Editing an antibody against a DUF6794 protein

The target is a bacterial DUF6794 domain-containing protein.

Target sequence, whose residues carry no prefix: MVDWNYPRTVDQAVERLISDLSLKDRVYVANLAREDLYLIHISLRSHIGQELGLWSGNKDLIESCRVMSGSPELRADQCPAVILEALWKKLRETHTLREVENKGFRQCGQ

Starting antibody Fv, with heavy (H:) and light (L:) chains each numbered sequentially: VH: QVQLVQSGAEVRKPGASVKVSCKASGDTLSNYEISWVRQAPGQGLEWMGGIYPITGTTNYAQAFQGRVTITANESTSTAYMELSSLRSEDTAIYYCARGEFIEEKDGYWGAGTLVTVSS VL: DIQMTQSPSTLSASIGDRVTITCRASEGISNYLAWYQQKPGKAPKLLIYKASRLQSGAPSRFSGSGSGTDFTLTISSLQPDDFATYYCQQLDSNPETFGGGTKLEIK

All structures and outcomes here are computed predictions, and none has been measured experimentally.

Trial 1. What comes of tyrosine in place of H:Phe101 and glycine in place of L:Leu91?

Prediction: The variant is inferior by the score, so the starting design remains the incumbent, the best so far. In heavy CDR3, phenylalanine lies against Asp25, Tyr28, Val29 and Leu44, while tyrosine keeps only Tyr28 and Leu44. Its hydroxyl may suit this largely nonpolar patch poorly. The glycine gains a backbone hydrogen bond to Ser22, but could share the blame.

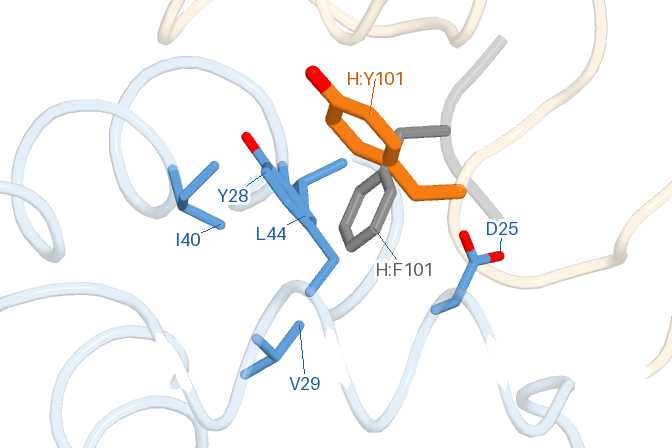
Tyrosine in place of H:Phe101 near Asp25, Tyr28, Val29 and Leu44, with the old side chain gray, the new orange and target residues blue. The close-ups each come from a single predicted structure, whose polar contacts are dashed; some don't hold up in repeat predictions, and the text doesn't count them.

Trial 2. How do leucine in place of H:Ile54 and aspartate in place of L:Ser93 fare?

Prediction: They tie with the incumbent and are not kept. Position H:54 still touches Leu39, and L:93 still touches Leu23.

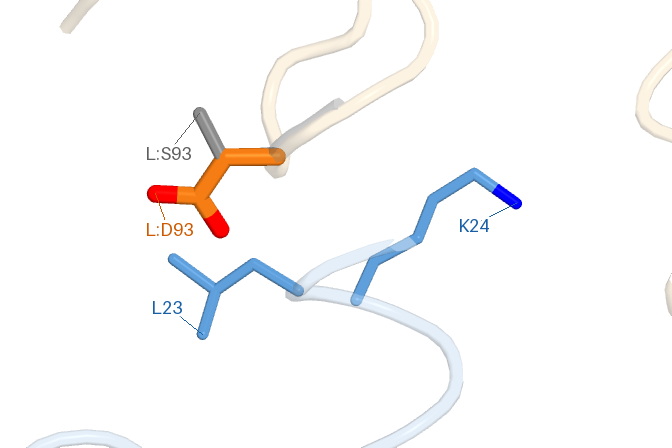
Aspartate in place of L:Ser93 near Leu23 and Lys24, with the old binder laid onto the new pose.

Trial 3. What about isoleucine in place of H:Leu29, asparagine in place of H:Ser30 and isoleucine in place of L:Asp92?

Prediction: The result is far inferior by the score. No reliable pose emerges, so the cause is uncertain. The original heavy residues only graze Ser43, whereas L:Asp92 hydrogen-bonds to the backbone at Leu23 and Lys24, making its replacement a plausible suspect.

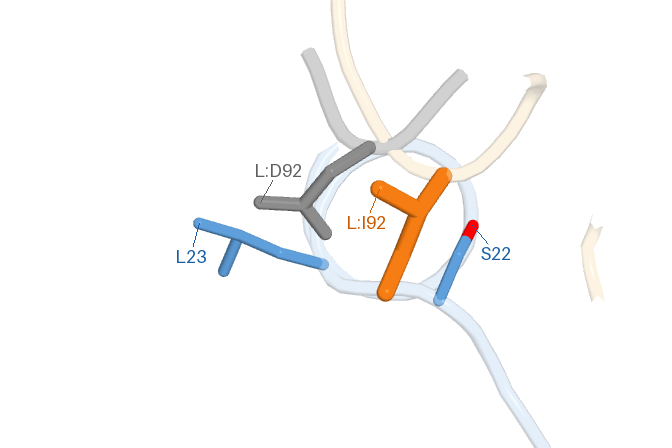
Isoleucine in place of L:Asp92 near Ser22 and Leu23.

Trial 4. What follows from asparagine in place of H:Ile54, tyrosine in place of H:Thr55 and glycine in place of L:Ser93?

Prediction: This variant is far inferior, with no dependable pose. The original residues touch Leu39, Tyr28 and Leu23 respectively. Polar asparagine may be a poor partner for Leu39, or tyrosine too bulky where threonine hydrogen-bonds to Tyr28.

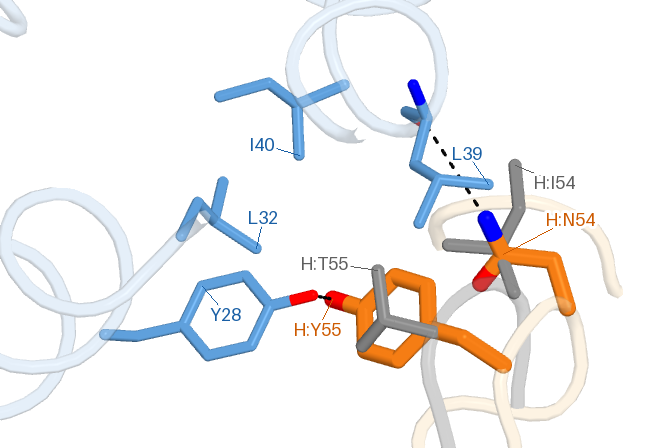
Tyrosine in place of H:Thr55 and asparagine in place of H:Ile54 near Tyr28, Leu32, Leu39 and Ile40.

Trial 5. How do tyrosine in place of H:Thr57 and phenylalanine in place of L:Tyr32 compare?

Prediction: Superior by the score, this pair becomes the incumbent. In heavy CDR2, the larger H:Tyr57 keeps Tyr28 and reaches Phe105. In light CDR1, L:Phe32 gives up hydrogen bonds to the target backbone from Ser19 to Leu21 but still rests on Leu21 and Ser22. Added aromatic packing may outweigh those bonds, though neither edit is tried alone.

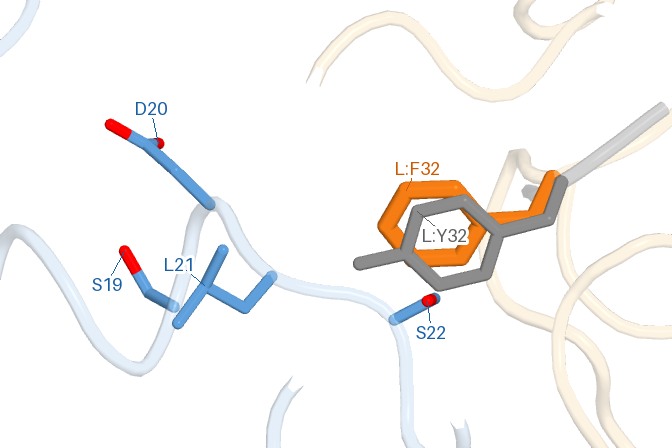
Phenylalanine in place of L:Tyr32 near Ser19, Asp20, Leu21 and Ser22.

Trial 6. What happens with histidine in place of H:Asn31 and tyrosine in place of H:Thr55?

Prediction: The design is far inferior by the score and cannot be placed with confidence. Both original residues hydrogen-bond to Tyr28, and the threonine also nestles against Leu32 and Leu39. Tyrosine at H:55 has now accompanied two large setbacks, suggesting limited room.

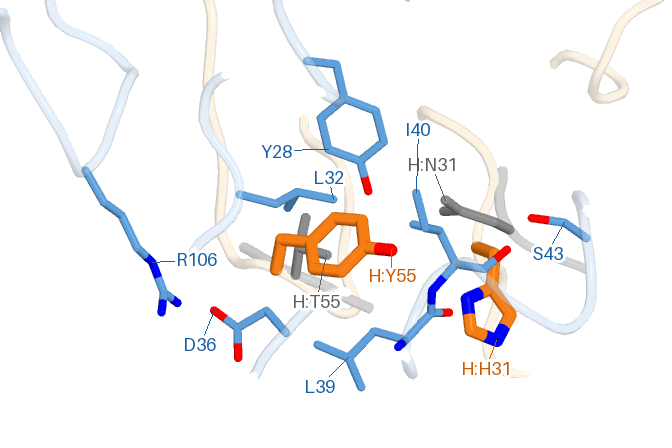
Tyrosine in place of H:Thr55 and histidine in place of H:Asn31 near Tyr28, Leu32 and Leu39, with the variant laid onto the earlier pose.

Trial 7. What of serine in place of H:Asn31 and histidine in place of H:Thr58?

Prediction: The score is about level, and the incumbent stays. Position H:31 trades its hydrogen bond to Tyr28 for a backbone bond to Ser43, perhaps an even exchange. The histidine newly touches Gly109, with no evident benefit.

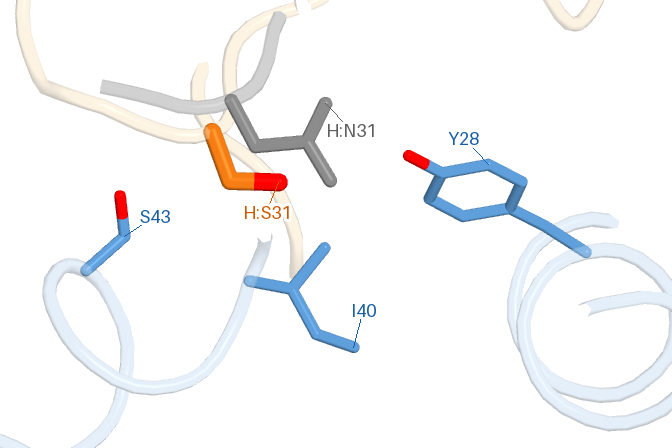
Serine in place of H:Asn31 near Tyr28, Ile40 and Ser43.

Trial 8. How do valine in place of H:Ile54 and valine in place of H:Asn59 fare?

Prediction: They roughly match the incumbent, which stays. Position H:59 loses only a faint contact with Phe105. At H:54, valine meets Leu39 as isoleucine and leucine do, so several aliphatic shapes seem to serve.

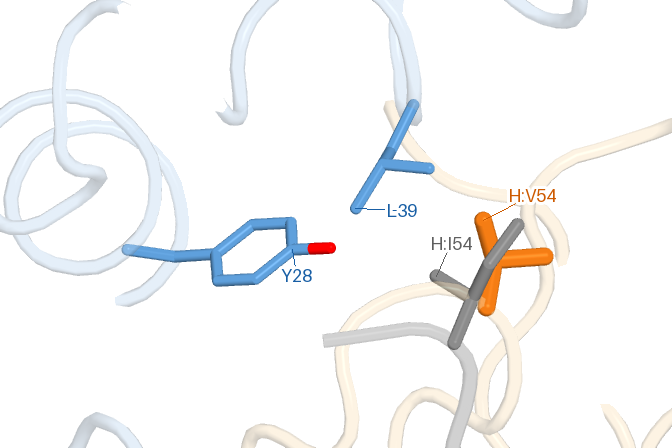
Valine in place of H:Ile54 near Tyr28 and Leu39.

Trial 9. What comes of serine in place of H:Thr55, leucine in place of H:Ile102 and glutamate in place of L:Asp92?

Prediction: The trio is superior by the score and is carried forward. Position H:102 moves from Leu21 and His47 to Ser43 and Leu44, and neighbouring H:Phe101 gains Ile40. L:Glu92 preserves the bonds to the target backbone. The serine loses threonine's hold on Tyr28, and the salt bridge from H:Glu33 to Lys24 disappears. Better packing along the target helix may compensate, but no single edit can be credited.

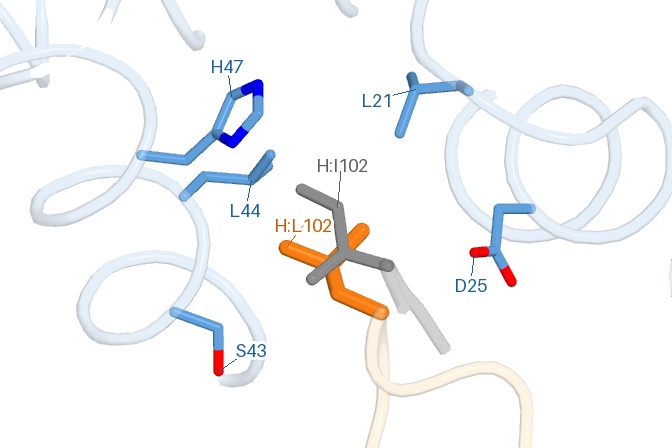
Leucine in place of H:Ile102 near Leu21, Ser43, Leu44 and His47.

Trial 10. What about lysine in place of H:Tyr57 and aspartate in place of L:Leu91?

Prediction: These prove inferior by the score. Lysine hydrogen-bonds to the target's Asn31 but abandons Tyr28, while aspartate keeps Lys24 and adds a bond to Ser22. The pose shifts, and H:Glu104 loses its links to Ser22 and Lys24, so the new polar contacts may merely displace existing ones.

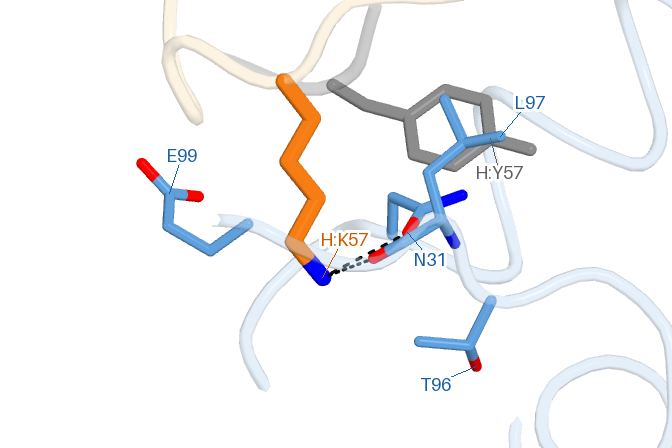
Lysine in place of H:Tyr57 near the target's Asn31, Thr96, Leu97 and Glu99, with the old binder laid onto the new pose.

Trial 11. What follows from aspartate in place of H:Tyr52 and aspartate in place of L:Glu96?

Prediction: The outcome is far inferior by the score. At H:52, a hydrogen bond replaces ring packing against Tyr28. The shorter L:Asp96 still forms a salt bridge with Lys24 but no longer packs against it. The binder shifts, suggesting that polar bonds cannot make up for the lost surface contact.

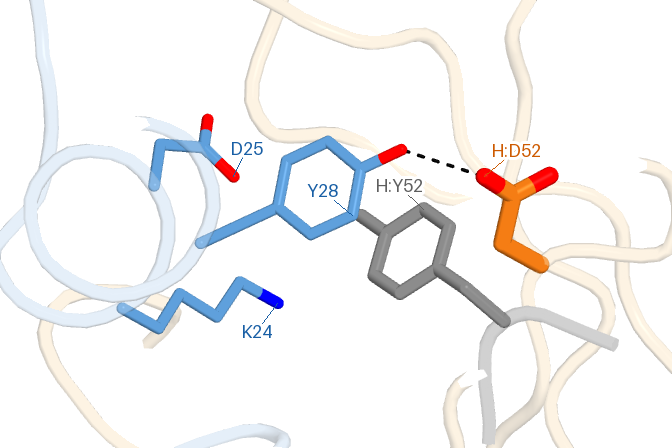
Aspartate in place of H:Tyr52 near Lys24, Asp25 and Tyr28.

Trial 12. How do phenylalanine in place of H:Thr58, aspartate in place of H:Glu104 and glutamate in place of L:Leu91 compare?

Prediction: They are far inferior to the incumbent. Aspartate at H:104 loses glutamate's bonds to Ser22 and Lys24, perhaps for lack of reach. Position L:91 swaps packing on Lys24 for a backbone bond with Leu23, and the phenylalanine only brushes Leu97. In the altered pose, H:Asn31 and H:Ile54 both leave Leu39.

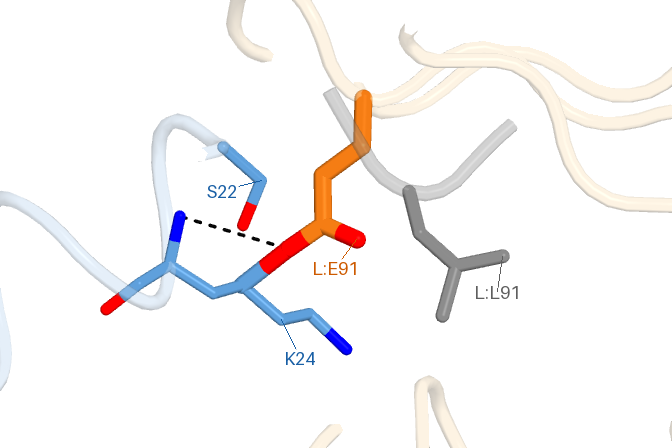
Glutamate in place of L:Leu91 near Ser22 and Lys24.

Trial 13. What happens with glycine in place of H:Asn31, valine in place of H:Thr58 and leucine in place of L:Asn94?

Prediction: By the score, the variant is inferior. Glycine forfeits asparagine's hydrogen bond to Tyr28 and its contact with Leu39, which may help explain why the pose moves. The valine hardly meets the target, and the leucine retains contact with Lys24.

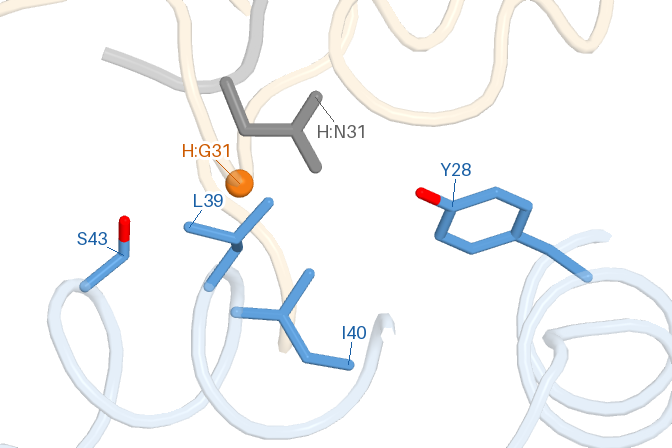
Glycine in place of H:Asn31 near Tyr28, Leu39, Ile40 and Ser43.

Trial 14. What of histidine in place of H:Leu102 and asparagine in place of H:Asp106?

Prediction: This pair is superior by the score and becomes the incumbent. Leucine touches Ser43 and Leu44, whereas histidine spans Asp20, Leu21, Leu44 and His47, with H:Phe101 picking up Ser43. A flat, polar ring plausibly suits this mix of polar and nonpolar neighbours. Position H:106 makes no lasting contact either way, though removing its charge could contribute.

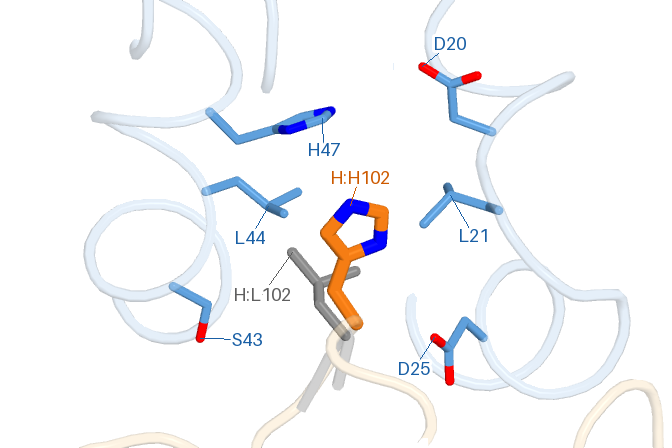
Histidine in place of H:Leu102 near Asp20, Leu21, Leu44 and His47.

Trial 15. How do proline in place of H:Ser55 and serine in place of H:Tyr57 fare?

Prediction: Little changes in the score, and neither is kept. Proline rests on Tyr28 and Leu32, which H:Ser55 only skims. Position H:57 keeps Tyr28 but loses the target's Asn31 and Phe105. The gain and loss may cancel.

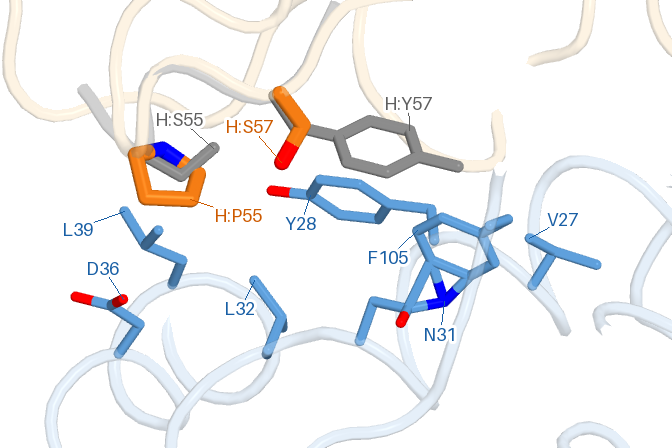
Proline in place of H:Ser55 and serine in place of H:Tyr57 near the target's Tyr28, Asn31, Leu32 and Phe105.

Trial 16. What comes of alanine in place of H:Gly56 and isoleucine in place of H:Tyr57?

Prediction: The variant draws level, leaving the incumbent in place. Isoleucine keeps the target's Tyr28 and Asn31 and exchanges Phe105 for Leu32, so a ring appears dispensable here. Position H:56 stays clear of the target.

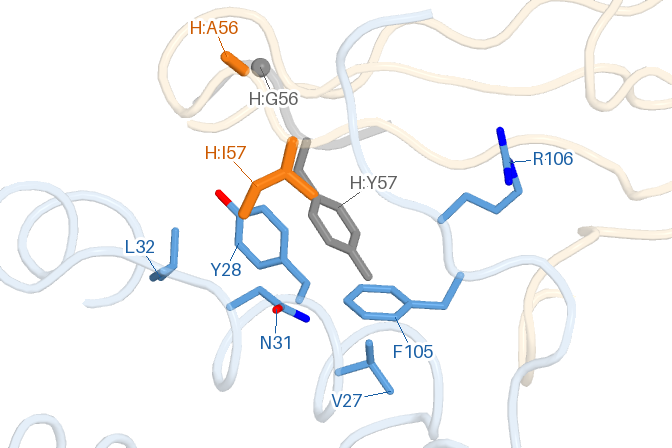
Isoleucine in place of H:Tyr57 and alanine in place of H:Gly56 near the target's Tyr28, Asn31, Leu32 and Phe105.

Trial 17. What about tryptophan in place of H:Tyr57, methionine in place of H:Phe101 and phenylalanine in place of L:Ser93?

Prediction: The score marks these as far inferior. Methionine gains Leu21 but loses Ile40, Ser43 and Leu44, perhaps because a flexible chain fills the site less well than a ring. Tryptophan keeps Tyr28 and trades the target's Asn31 and Phe105 for Val27, while L:Phe93 meets Leu23. The pose shifts, and any of the three could contribute.

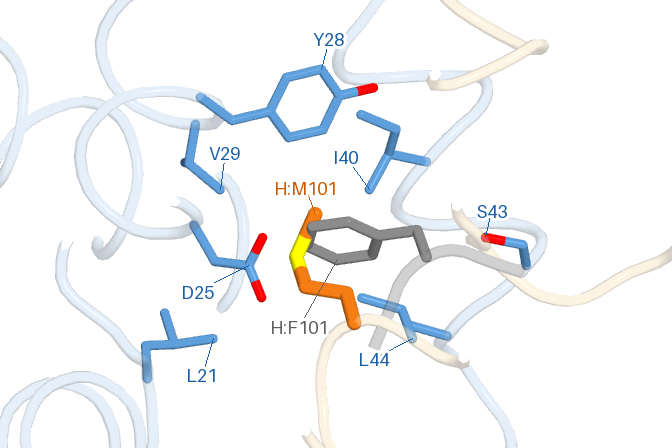
Methionine in place of H:Phe101 near Leu21, Tyr28, Val29, Ile40 and Leu44.

Trial 18. What follows from tyrosine in place of H:Leu29, phenylalanine in place of H:Asn31 and lysine in place of H:Gly56?

Prediction: The design is inferior by the score. Phenylalanine lies against Tyr28, Leu39 and Ile40 but cannot supply asparagine's hydrogen bond, and H:His102 loses Asp20. Neither the tyrosine nor the lysine engages the target steadily, so the contacts only partly explain the result.

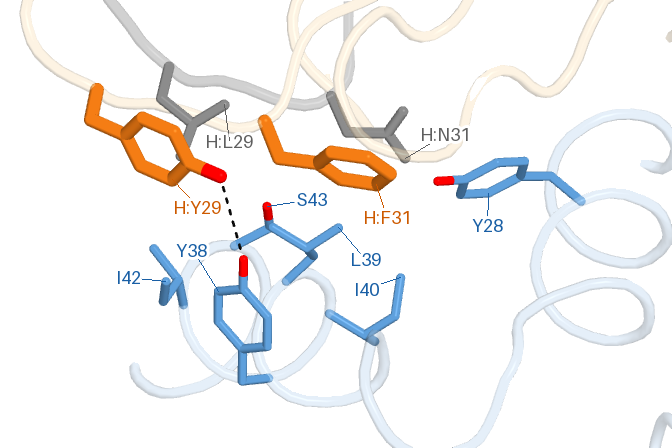
Phenylalanine in place of H:Asn31 and tyrosine in place of H:Leu29 near Tyr28, Leu39, Ile40 and Ile42.

The best design comes from trial 14. It is far superior to the start by the score, with a confidently predicted interface, and carries H:Ser55, H:Tyr57, H:His102, H:Asn106, L:Phe32 and L:Glu92.

Final sequence: VH: QVQLVQSGAEVRKPGASVKVSCKASGDTLSNYEISWVRQAPGQGLEWMGGIYPISGYTNYAQAFQGRVTITANESTSTAYMELSSLRSEDTAIYYCARGEFHEEKNGYWGAGTLVTVSS VL: DIQMTQSPSTLSASIGDRVTITCRASEGISNFLAWYQQKPGKAPKLLIYKASRLQSGAPSRFSGSGSGTDFTLTISSLQPDDFATYYCQQLESNPETFGGGTKLEIK

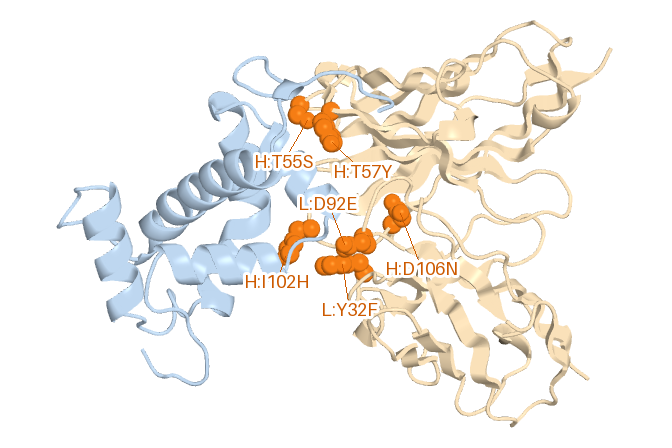
The final complex, with the target pale blue, the binder pale orange and side chains that differ from the start as orange spheres.

What does this target want from a binder? Because edits come in groups, each preference is an inference. Around Tyr28 and the helix bearing Leu39 to His47, the predictions favor broad packing: phenylalanine at H:101, histidine at H:102, tyrosine at H:52 and an aliphatic residue at H:54. They favor a small hydrogen-bonding residue at H:31 and a compact one at H:55. Tyrosine suits H:57, although isoleucine or serine can match it alongside a neighbouring edit.

Along Leu21 to Lys24, they favor phenylalanine at L:32, leucine at L:91, an acidic residue at L:92 beside the target backbone, and full-length glutamates at H:104 and L:96 near Lys24. They disfavor tyrosine at H:55, replacing H:Phe101 or L:Leu91, shortening those two glutamates, and giving up the packing of H:Tyr52 for a hydrogen bond.